Student: The target is small ribosomal subunit protein bS6 from Cyanobacteriota.

Target sequence: MIQSYETMYILRPDLAEERVGNQILKYRELLESYGATAMEIQNRGKRRLAYPIQKFQDGIYVQMNFDVTGEAIAPMERAMRLSEEVMRFMTLLSPRPKESAPVEA

Starting nanobody, numbered sequentially along the chain: EVQLVESGGGVVQPGGSLRLSCAASGFTLSNYLLYWYRQAAGIERELIASINLFGRTQYVKSVKGRFTISRDNSENTMYLQMNSLRAEDTGLYYCATRAMFGRGDDDGLHWGQGTLVTVSS

The predicted pose of the binder on its target:
């Protein structure tokens, strides 16, 4: 079943721009390998954290919105959990459009 | 601990408009995901709109184009502008919040009390 997701993740703020790009590409390609569509990826940039993480006061926020089978979420999050660059991640279901026409109500 | 106070519900004619407000007290909304839910009689509470901490909005199909969720962090308040109201929009409307990357006990949805919207034909 295809569903719409939003994943926000925070990268270490001390990464060079090239390393940030590599991380973004890594997770994009992983999702695409599971057939993800409607990919929207926004680098929200370095921002002050609500609280320190790993002694960093800032983090690089990346927002991804995509449509994919739920089977893709666990592998993506495992890859993020194992990454030395990703400090936090959170995936939430997005509101989904209802069926185009109601079925006999 | 989140405290959310909804207002703006009432009785309106079909095709009319209402603006719901949800004011937070005891905390600031800036690091929260914000939601509106509604519950019609005999139906499960359903998510209808969301807005993330960067302003990205999402809507279910039944309200898209008619409803607008927004946030005003300076007033610590979120809103739902409802236009072109229909009888099927009648129900209890709840605001809800979830901390993005919460710390400790801040990991669930926090709910307002609900405000009743009645669209009478």
């Amino acid at each position: 079943m295809i569903q719409s997701y939003e994943t926000m993740y925070i990268l270490r703020p001390d990464l060079a721009e090239e390393r940030v790009g590599n991380q973004i590409l890594k997770y994009r390609e992983l999702l695409e390998s599971y057939g993800a569509t409607a990919m929207e990826i926004q680098n929200r940039g370095k921002r002050r954290l609500a609280y320190p993480i790993q002694k960093f006061q800032d983090g690089i926020y990346v927002q991804m919105n995509f449509d994919v089978t739920g089977e893709a979420i666990a592998p993506m999050e495992r890859a993020m959990r194992l990454s030395e660059e990703v400090m936090r991640f959170m995936t939430l279901l997005s509101p989904r459009p209802k069926e185009s026409a109601p079925v006999e109500a | 601990e989140v405290q959310l106070v909804e207002s703006g519900g009432g009785v309106v004619q079909p095709g009319g408009s209402l603006r719901l407000s949800c004011a937070a007290s005891g905390f600031t909304l800036s690091n929260y995901l914000l939601y509106w839910y509604r519950q019609a009689a005999g139906i499960e509470r359903e998510l209808i709109a969301s807005i993330n901490l960067f302003g990205r909005t999402q809507y279910v199909k039944s309200v898209k184009g008619r409803f607008t969720i927004s946030r005003d962090n300076s007033e610590n308040t979120m809103y739902l502008q409802m236009n072109s109201l229909r009888a099927e929009d009648t129900g209890l409307y709840y605001c809800a919040t979830r901390a993005m990357f919460g710390r400790g006990d801040d990991d669930g949805l926090h709910w307002g009390q609900g405000t009743l919207v009645t669209v009478s034909s």

Tutor: All structures and binding effects here are computed predictions, with no experimental measurements behind them.

Student: Would Q to R at position 58 be a step backward for this binder?

Tutor: Yes, predicted binding worsens. In CDR2, Q58 hydrogen-bonds to the target's S94 and rests against both S94 and P95. The arginine mutant has no reliable placement, so its contacts are unknown, though a longer, charged side chain may suit this loop poorly. The starting design remains the baseline.

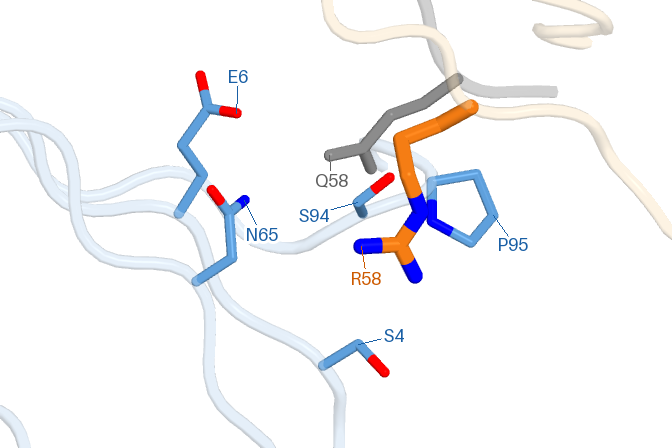
Q to R at position 58, with the old side chain gray, the new one orange, and target S4, E6, N65, S94 and P95 blue. Here and below, any dashes link polar atoms that lie close in one sampled model; the text counts only contacts that most of the models share.

Student: Where does the mutant with L to I at position 53 land relative to the baseline?

Tutor: Above it in predicted binding, so it becomes the baseline. Neither side chain at this CDR2 position keeps steady contact with the target. Elsewhere, binder N52 now packs against target E6 and binder V60 against target P95, while binder Q58 loses its hydrogen bond to target S94. The benefit may be indirect, through how the loop settles.

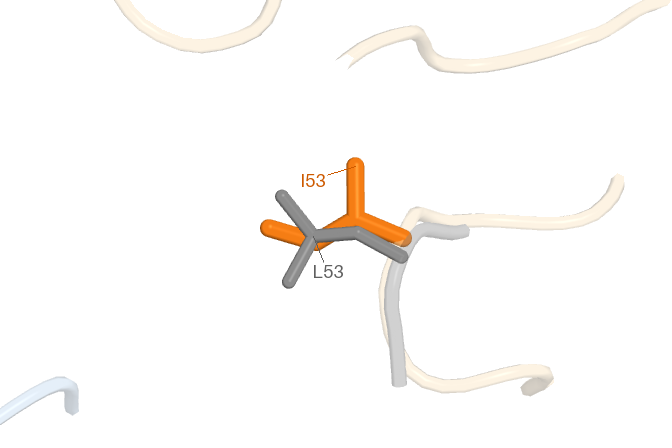
L to I at position 53, with no target residue near enough to be drawn.

Student: Rate F to L at position 101: helps, hurts, or neutral?

Tutor: It hurts predicted binding badly. F101, in CDR3, nestles against the target's M8, I10, Y61, R88, F89 and M90, and its backbone hydrogen-bonds to target Y51. With leucine, no convincing complex emerges. It is still hydrophobic, but probably cannot cover this patch as the broad ring does.

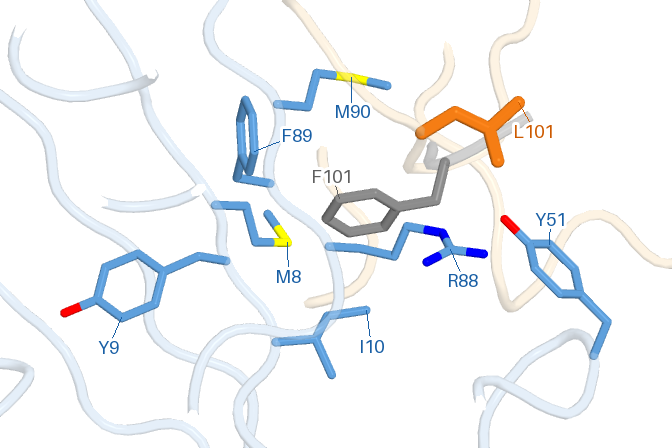
F to L at position 101, among target residues including M8, I10, Y51, F89 and M90.

Student: L to V at position 33: good idea or bad idea for binding?

Tutor: Good idea: predicted affinity rises sharply, and V33 joins I53 in the baseline. This CDR1 residue touches the target's L92 both before and after, so the contacts alone don't explain the gain. Perhaps the shorter valine keeps the hydrophobic contact with less crowding.

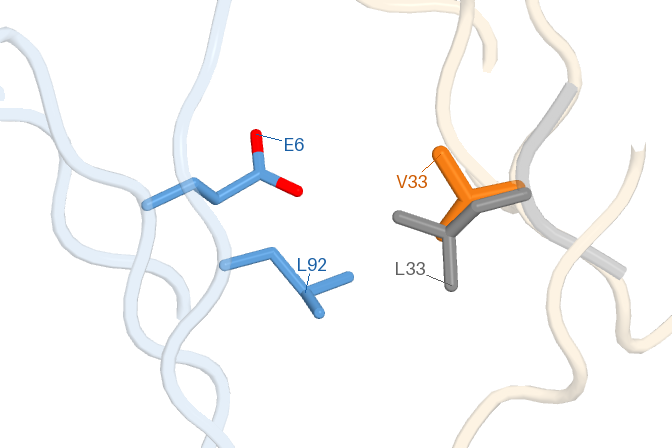
L to V at position 33, beside target E6 and L92.

Student: On this new baseline, would F to L at position 101 be a step backward?

Tutor: Yes, modelled binding again worsens greatly. Here the ring lies against the target's M8, I10, R88, F89 and M90, and the leucine mutant once more cannot be placed with confidence. The gain at binder position 33 apparently cannot make up for losing the ring.

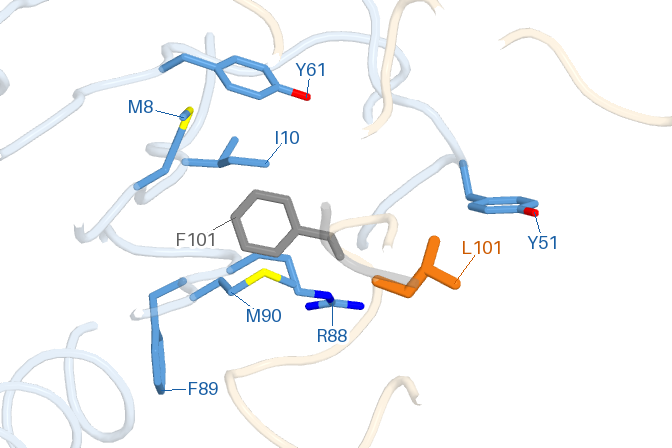
F to L at position 101, with target M8, I10, Y51, Y61, R88, F89 and M90.

Student: Where does R to A at position 98 land relative to the baseline?

Tutor: Far below it in the predictions. In the baseline, R98 of CDR3 leans on the target's M90 and L92, while the alanine mutant has no dependable bound arrangement. Arginine's long hydrocarbon stem can serve as a packing surface, and a lone methyl group probably falls short.

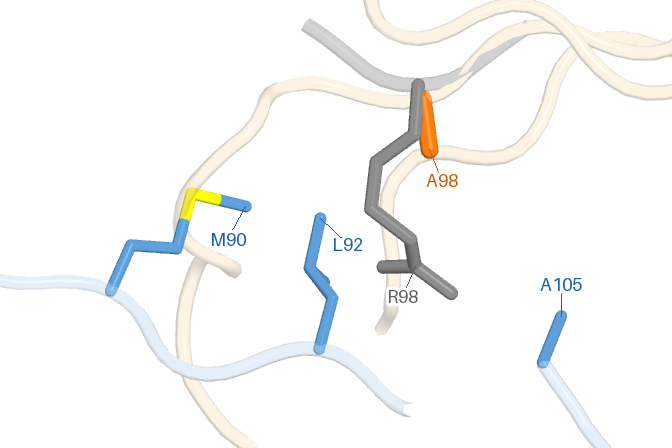
R to A at position 98, overlaid on the baseline pose near target M90, L92 and A105.

Student: Does N to Y at position 52 help, hurt, or make no difference?

Tutor: It hurts computed binding severely. N52 in CDR2 hydrogen-bonds to the target's E6 and Q63 and also packs against E6. Tyrosine leaves the binding mode uncertain. Its hydroxyl can form hydrogen bonds too, but sits beyond a bulky ring, likely too far out for the same partners.

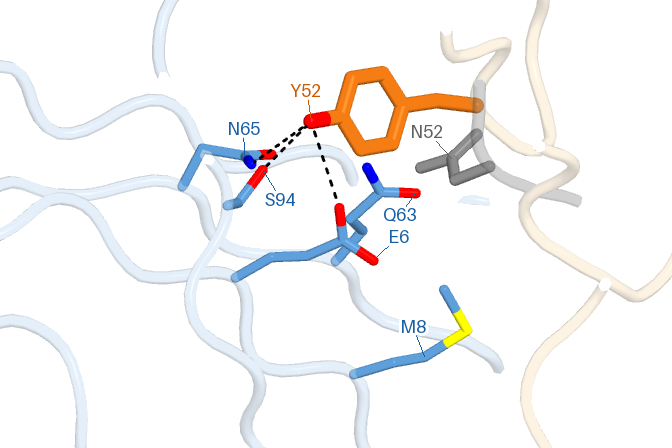
N to Y at position 52, near target E6, M8, Q63, N65 and S94.

Student: Is F to G at position 101 a good or bad idea for binding?

Tutor: Bad idea; predicted binding drops steeply, and no trustworthy complex results. Glycine could in principle keep the backbone hydrogen bond to target Y51, but it has no side chain to offer the patch around target M8, I10 and M90. It may also loosen CDR3.

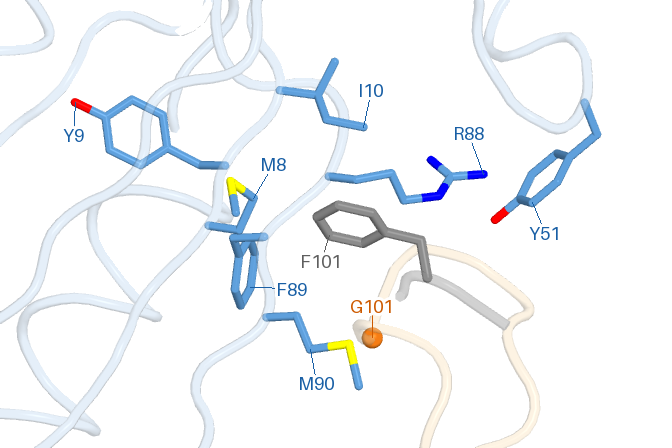
F to G at position 101, overlaid on the baseline pose near target residues including M8, I10, Y51 and M90.

Student: Would M to I at position 100 set the binder back?

Tutor: Yes, by a wide predicted margin. M100 in CDR3 fits against the target's M8 and M90, whereas isoleucine only grazes target M90 and L92. Both are hydrophobic, so shape is the likely issue: methionine's flexible, unbranched chain can reach where a branched one cannot.

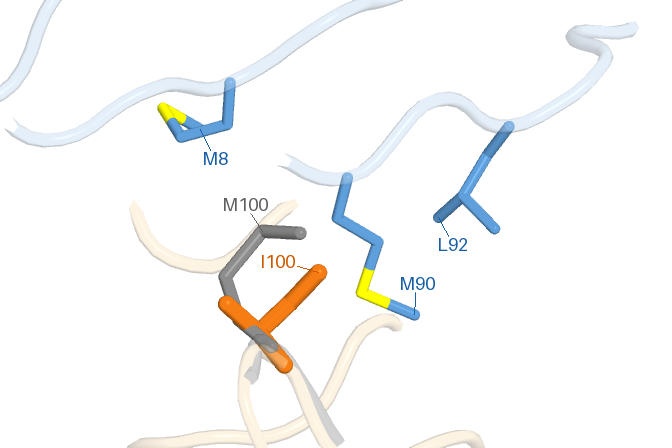
M to I at position 100, beside target M8, M90 and L92.

Student: Where does R to I at position 56 stand against the baseline?

Tutor: Far below it in modelled binding. R56 in CDR2 forms a salt bridge with the target's E40, and both hydrogen-bonds to and packs against target N65. Isoleucine trades these for contact with target R44. Binder Q58 also gains contact with target R96, while binder N52 stops packing against target E6. The new contacts seem a poor substitute for the charged and polar ones.

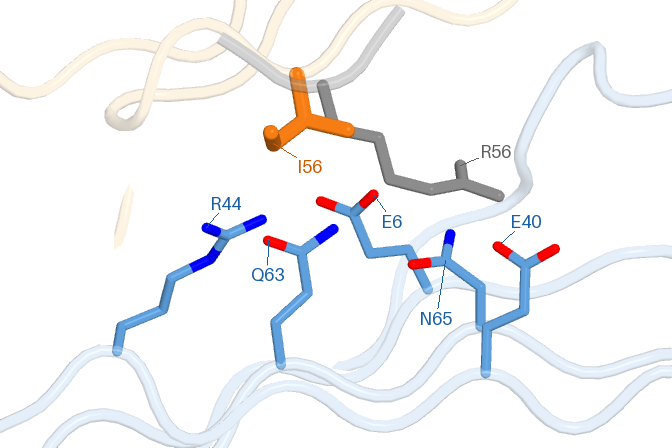
R to I at position 56, with target E6, E40, R44, Q63 and N65.

Student: How would you rate S to L at position 50: helpful, harmful, or neutral?

Tutor: Very harmful, according to the prediction. Serine and leucine at this CDR2 position both touch the target's P95, but the mutant binder sits differently on the target. That suggests there is too little room for leucine without disturbing the wider interface.

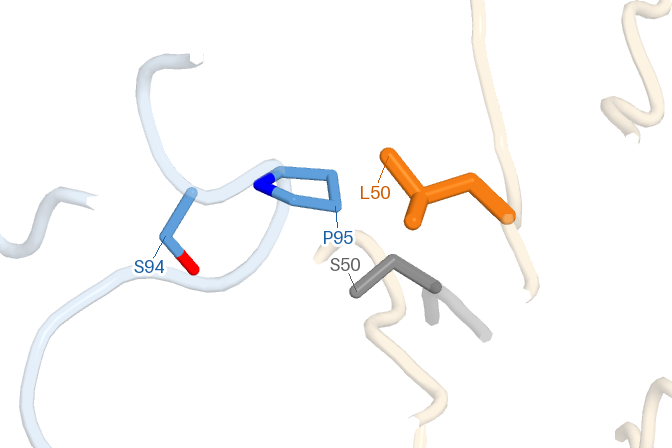
S to L at position 50, next to target S94 and P95.

Student: Q to I at position 58: good idea or bad?

Tutor: Bad idea; expected binding drops. The baseline's Q58 lies against the target's P95 and P97, and isoleucine keeps only P95. The hydrogen bond to target S94 is already absent from this baseline, so a poorer fit along the proline-containing loop is the likelier cause.

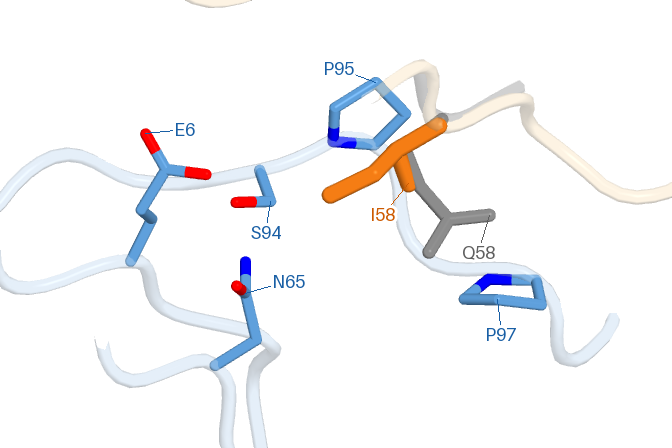
Q to I at position 58, with target E6, N65, S94, P95 and P97.

Student: Would I to W at position 53 be a step backward?

Tutor: Yes, a large one in predicted binding. The binder's I53 only brushes the target's Y61, yet with tryptophan no well-defined complex appears. Since isoleucine also beats leucine here, a compact side chain branching near the backbone may help shape CDR2.

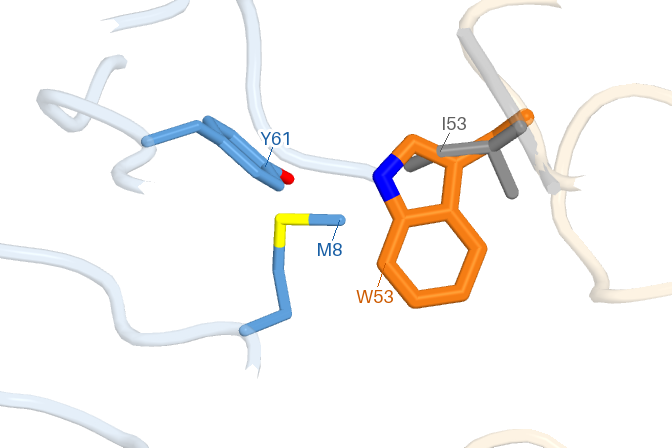
I to W at position 53, overlaid on the baseline pose near target M8 and Y61.

Student: Where does Q to K at position 58 land?

Tutor: Below the baseline in computed binding. Lysine keeps glutamine's contact with target P95 but loses P97, while framework L47 of the binder gains contact with target S94. Arginine, isoleucine and lysine all lose to glutamine, which points to fit more than to positive charge alone.

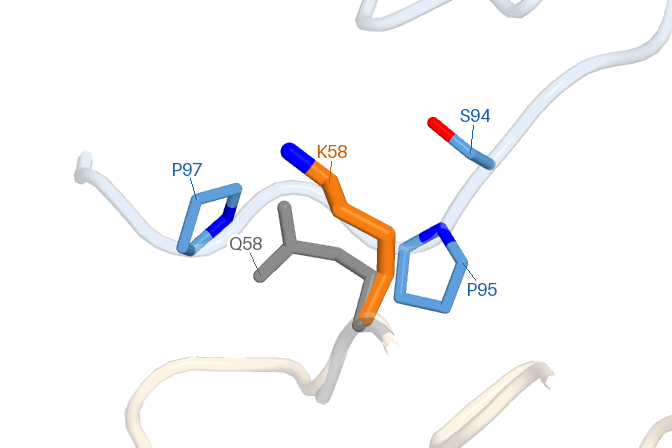
Q to K at position 58, beside target S94, P95 and P97.

Student: Rate the mutation F to L at position 54: helps, hurts, or neutral?

Tutor: It hurts predicted affinity a great deal. F54 in CDR2 sits against the target's M8, R44, R47 and Y61, and the leucine mutant cannot be positioned reliably. A flat aromatic face pairs well with arginine and tyrosine side chains, which may be what leucine lacks.

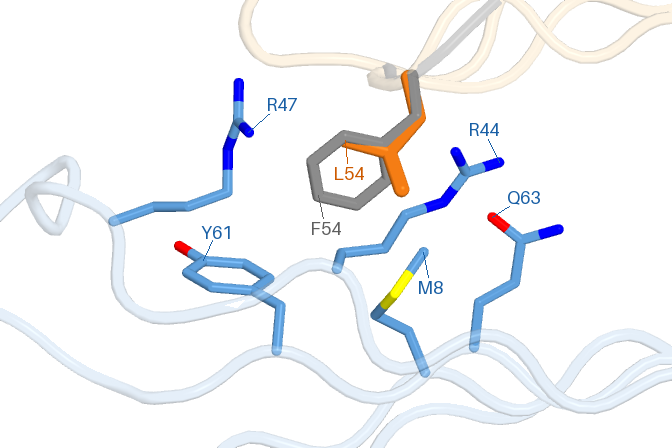
F to L at position 54, overlaid on the baseline pose with target M8, R44, R47, Y61 and Q63.

Student: And R to I at position 103, good or bad for binding?

Tutor: Bad; modelled binding falls heavily. R103 in CDR3 rests on the target's Y51. Isoleucine makes no lasting target contact, and the binder shifts position. Arginine's reach and its ability to lie against an aromatic ring may help hold this part of the interface in place.

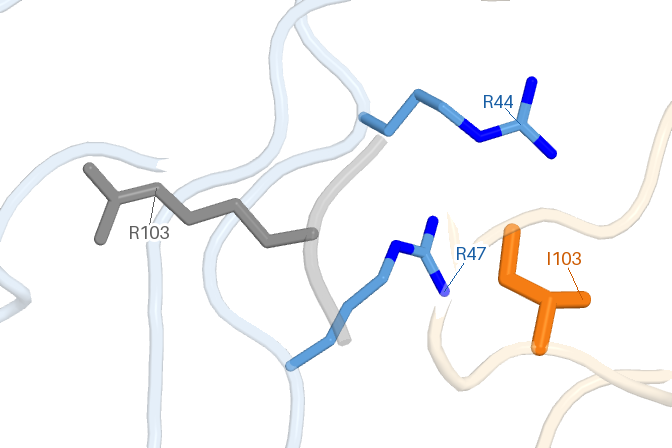
R to I at position 103, with the baseline binder overlaid on the mutant's pose near target R44 and R47.

Student: Would F to K at position 101 be a step backward?

Tutor: Yes, predicted binding is far weaker, with no clear bound arrangement. Lysine would bring a positive charge to the ring's largely hydrophobic site, beside the target's R88. Together with leucine and glycine, it suggests that this site prefers a large, flat, nonpolar side chain.

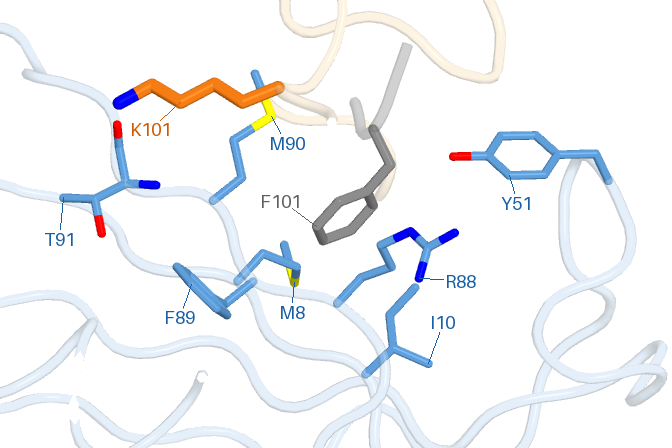
F to K at position 101, overlaid on the baseline pose near target residues including M8, I10, R88 and M90.

Student: Which design ranks highest overall?

Tutor: The one carrying L to I at position 53 and L to V at position 33. It is predicted to bind far better than the start, and its interface is modelled with confidence.

Its sequence: EVQLVESGGGVVQPGGSLRLSCAASGFTLSNYVLYWYRQAAGIERELIASINIFGRTQYVKSVKGRFTISRDNSENTMYLQMNSLRAEDTGLYYCATRAMFGRGDDDGLHWGQGTLVTVSS

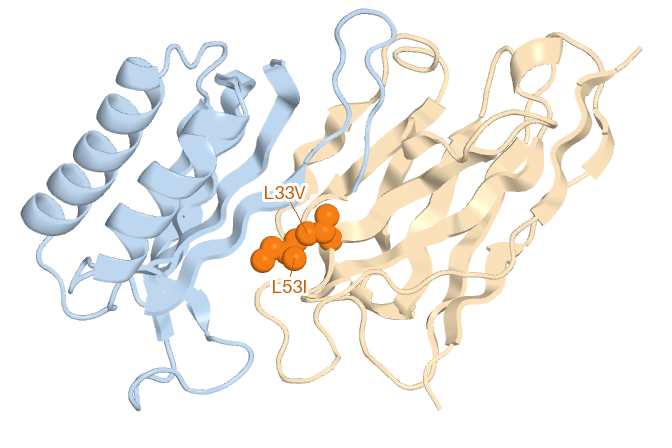
The whole final complex, with the target pale blue, the binder pale orange, and the binder's V33 and I53 side chains as orange spheres.

Student: So what does this target want from a binder?

Tutor: The predictions favor close packing across the target's strands. That means aromatic rings at binder positions 54 and 101, a flexible methionine at 100 against target M8 and M90, and a long arginine at 98 over target M90 and L92. Another arginine, at 103, covers the target's loop residue Y51.

They also favor matched polar partners: asparagine at 52 for target E6 and Q63, and arginine at 56 for target E40 and N65. Along the target's loop around P95, they prefer a small serine at 50 and glutamine at 58. The binder's framework L47 and V60 touch that proline too, and its K61 forms a salt bridge with target E99, though no mutation tests these.

At 33 and 53, the predictions favor valine and isoleucine respectively over leucine. They argue against adding bulk at 50, 52 or 53, giving up either aromatic ring, or replacing the long side chains at 56, 98, 100 and 103 with shorter hydrophobic ones.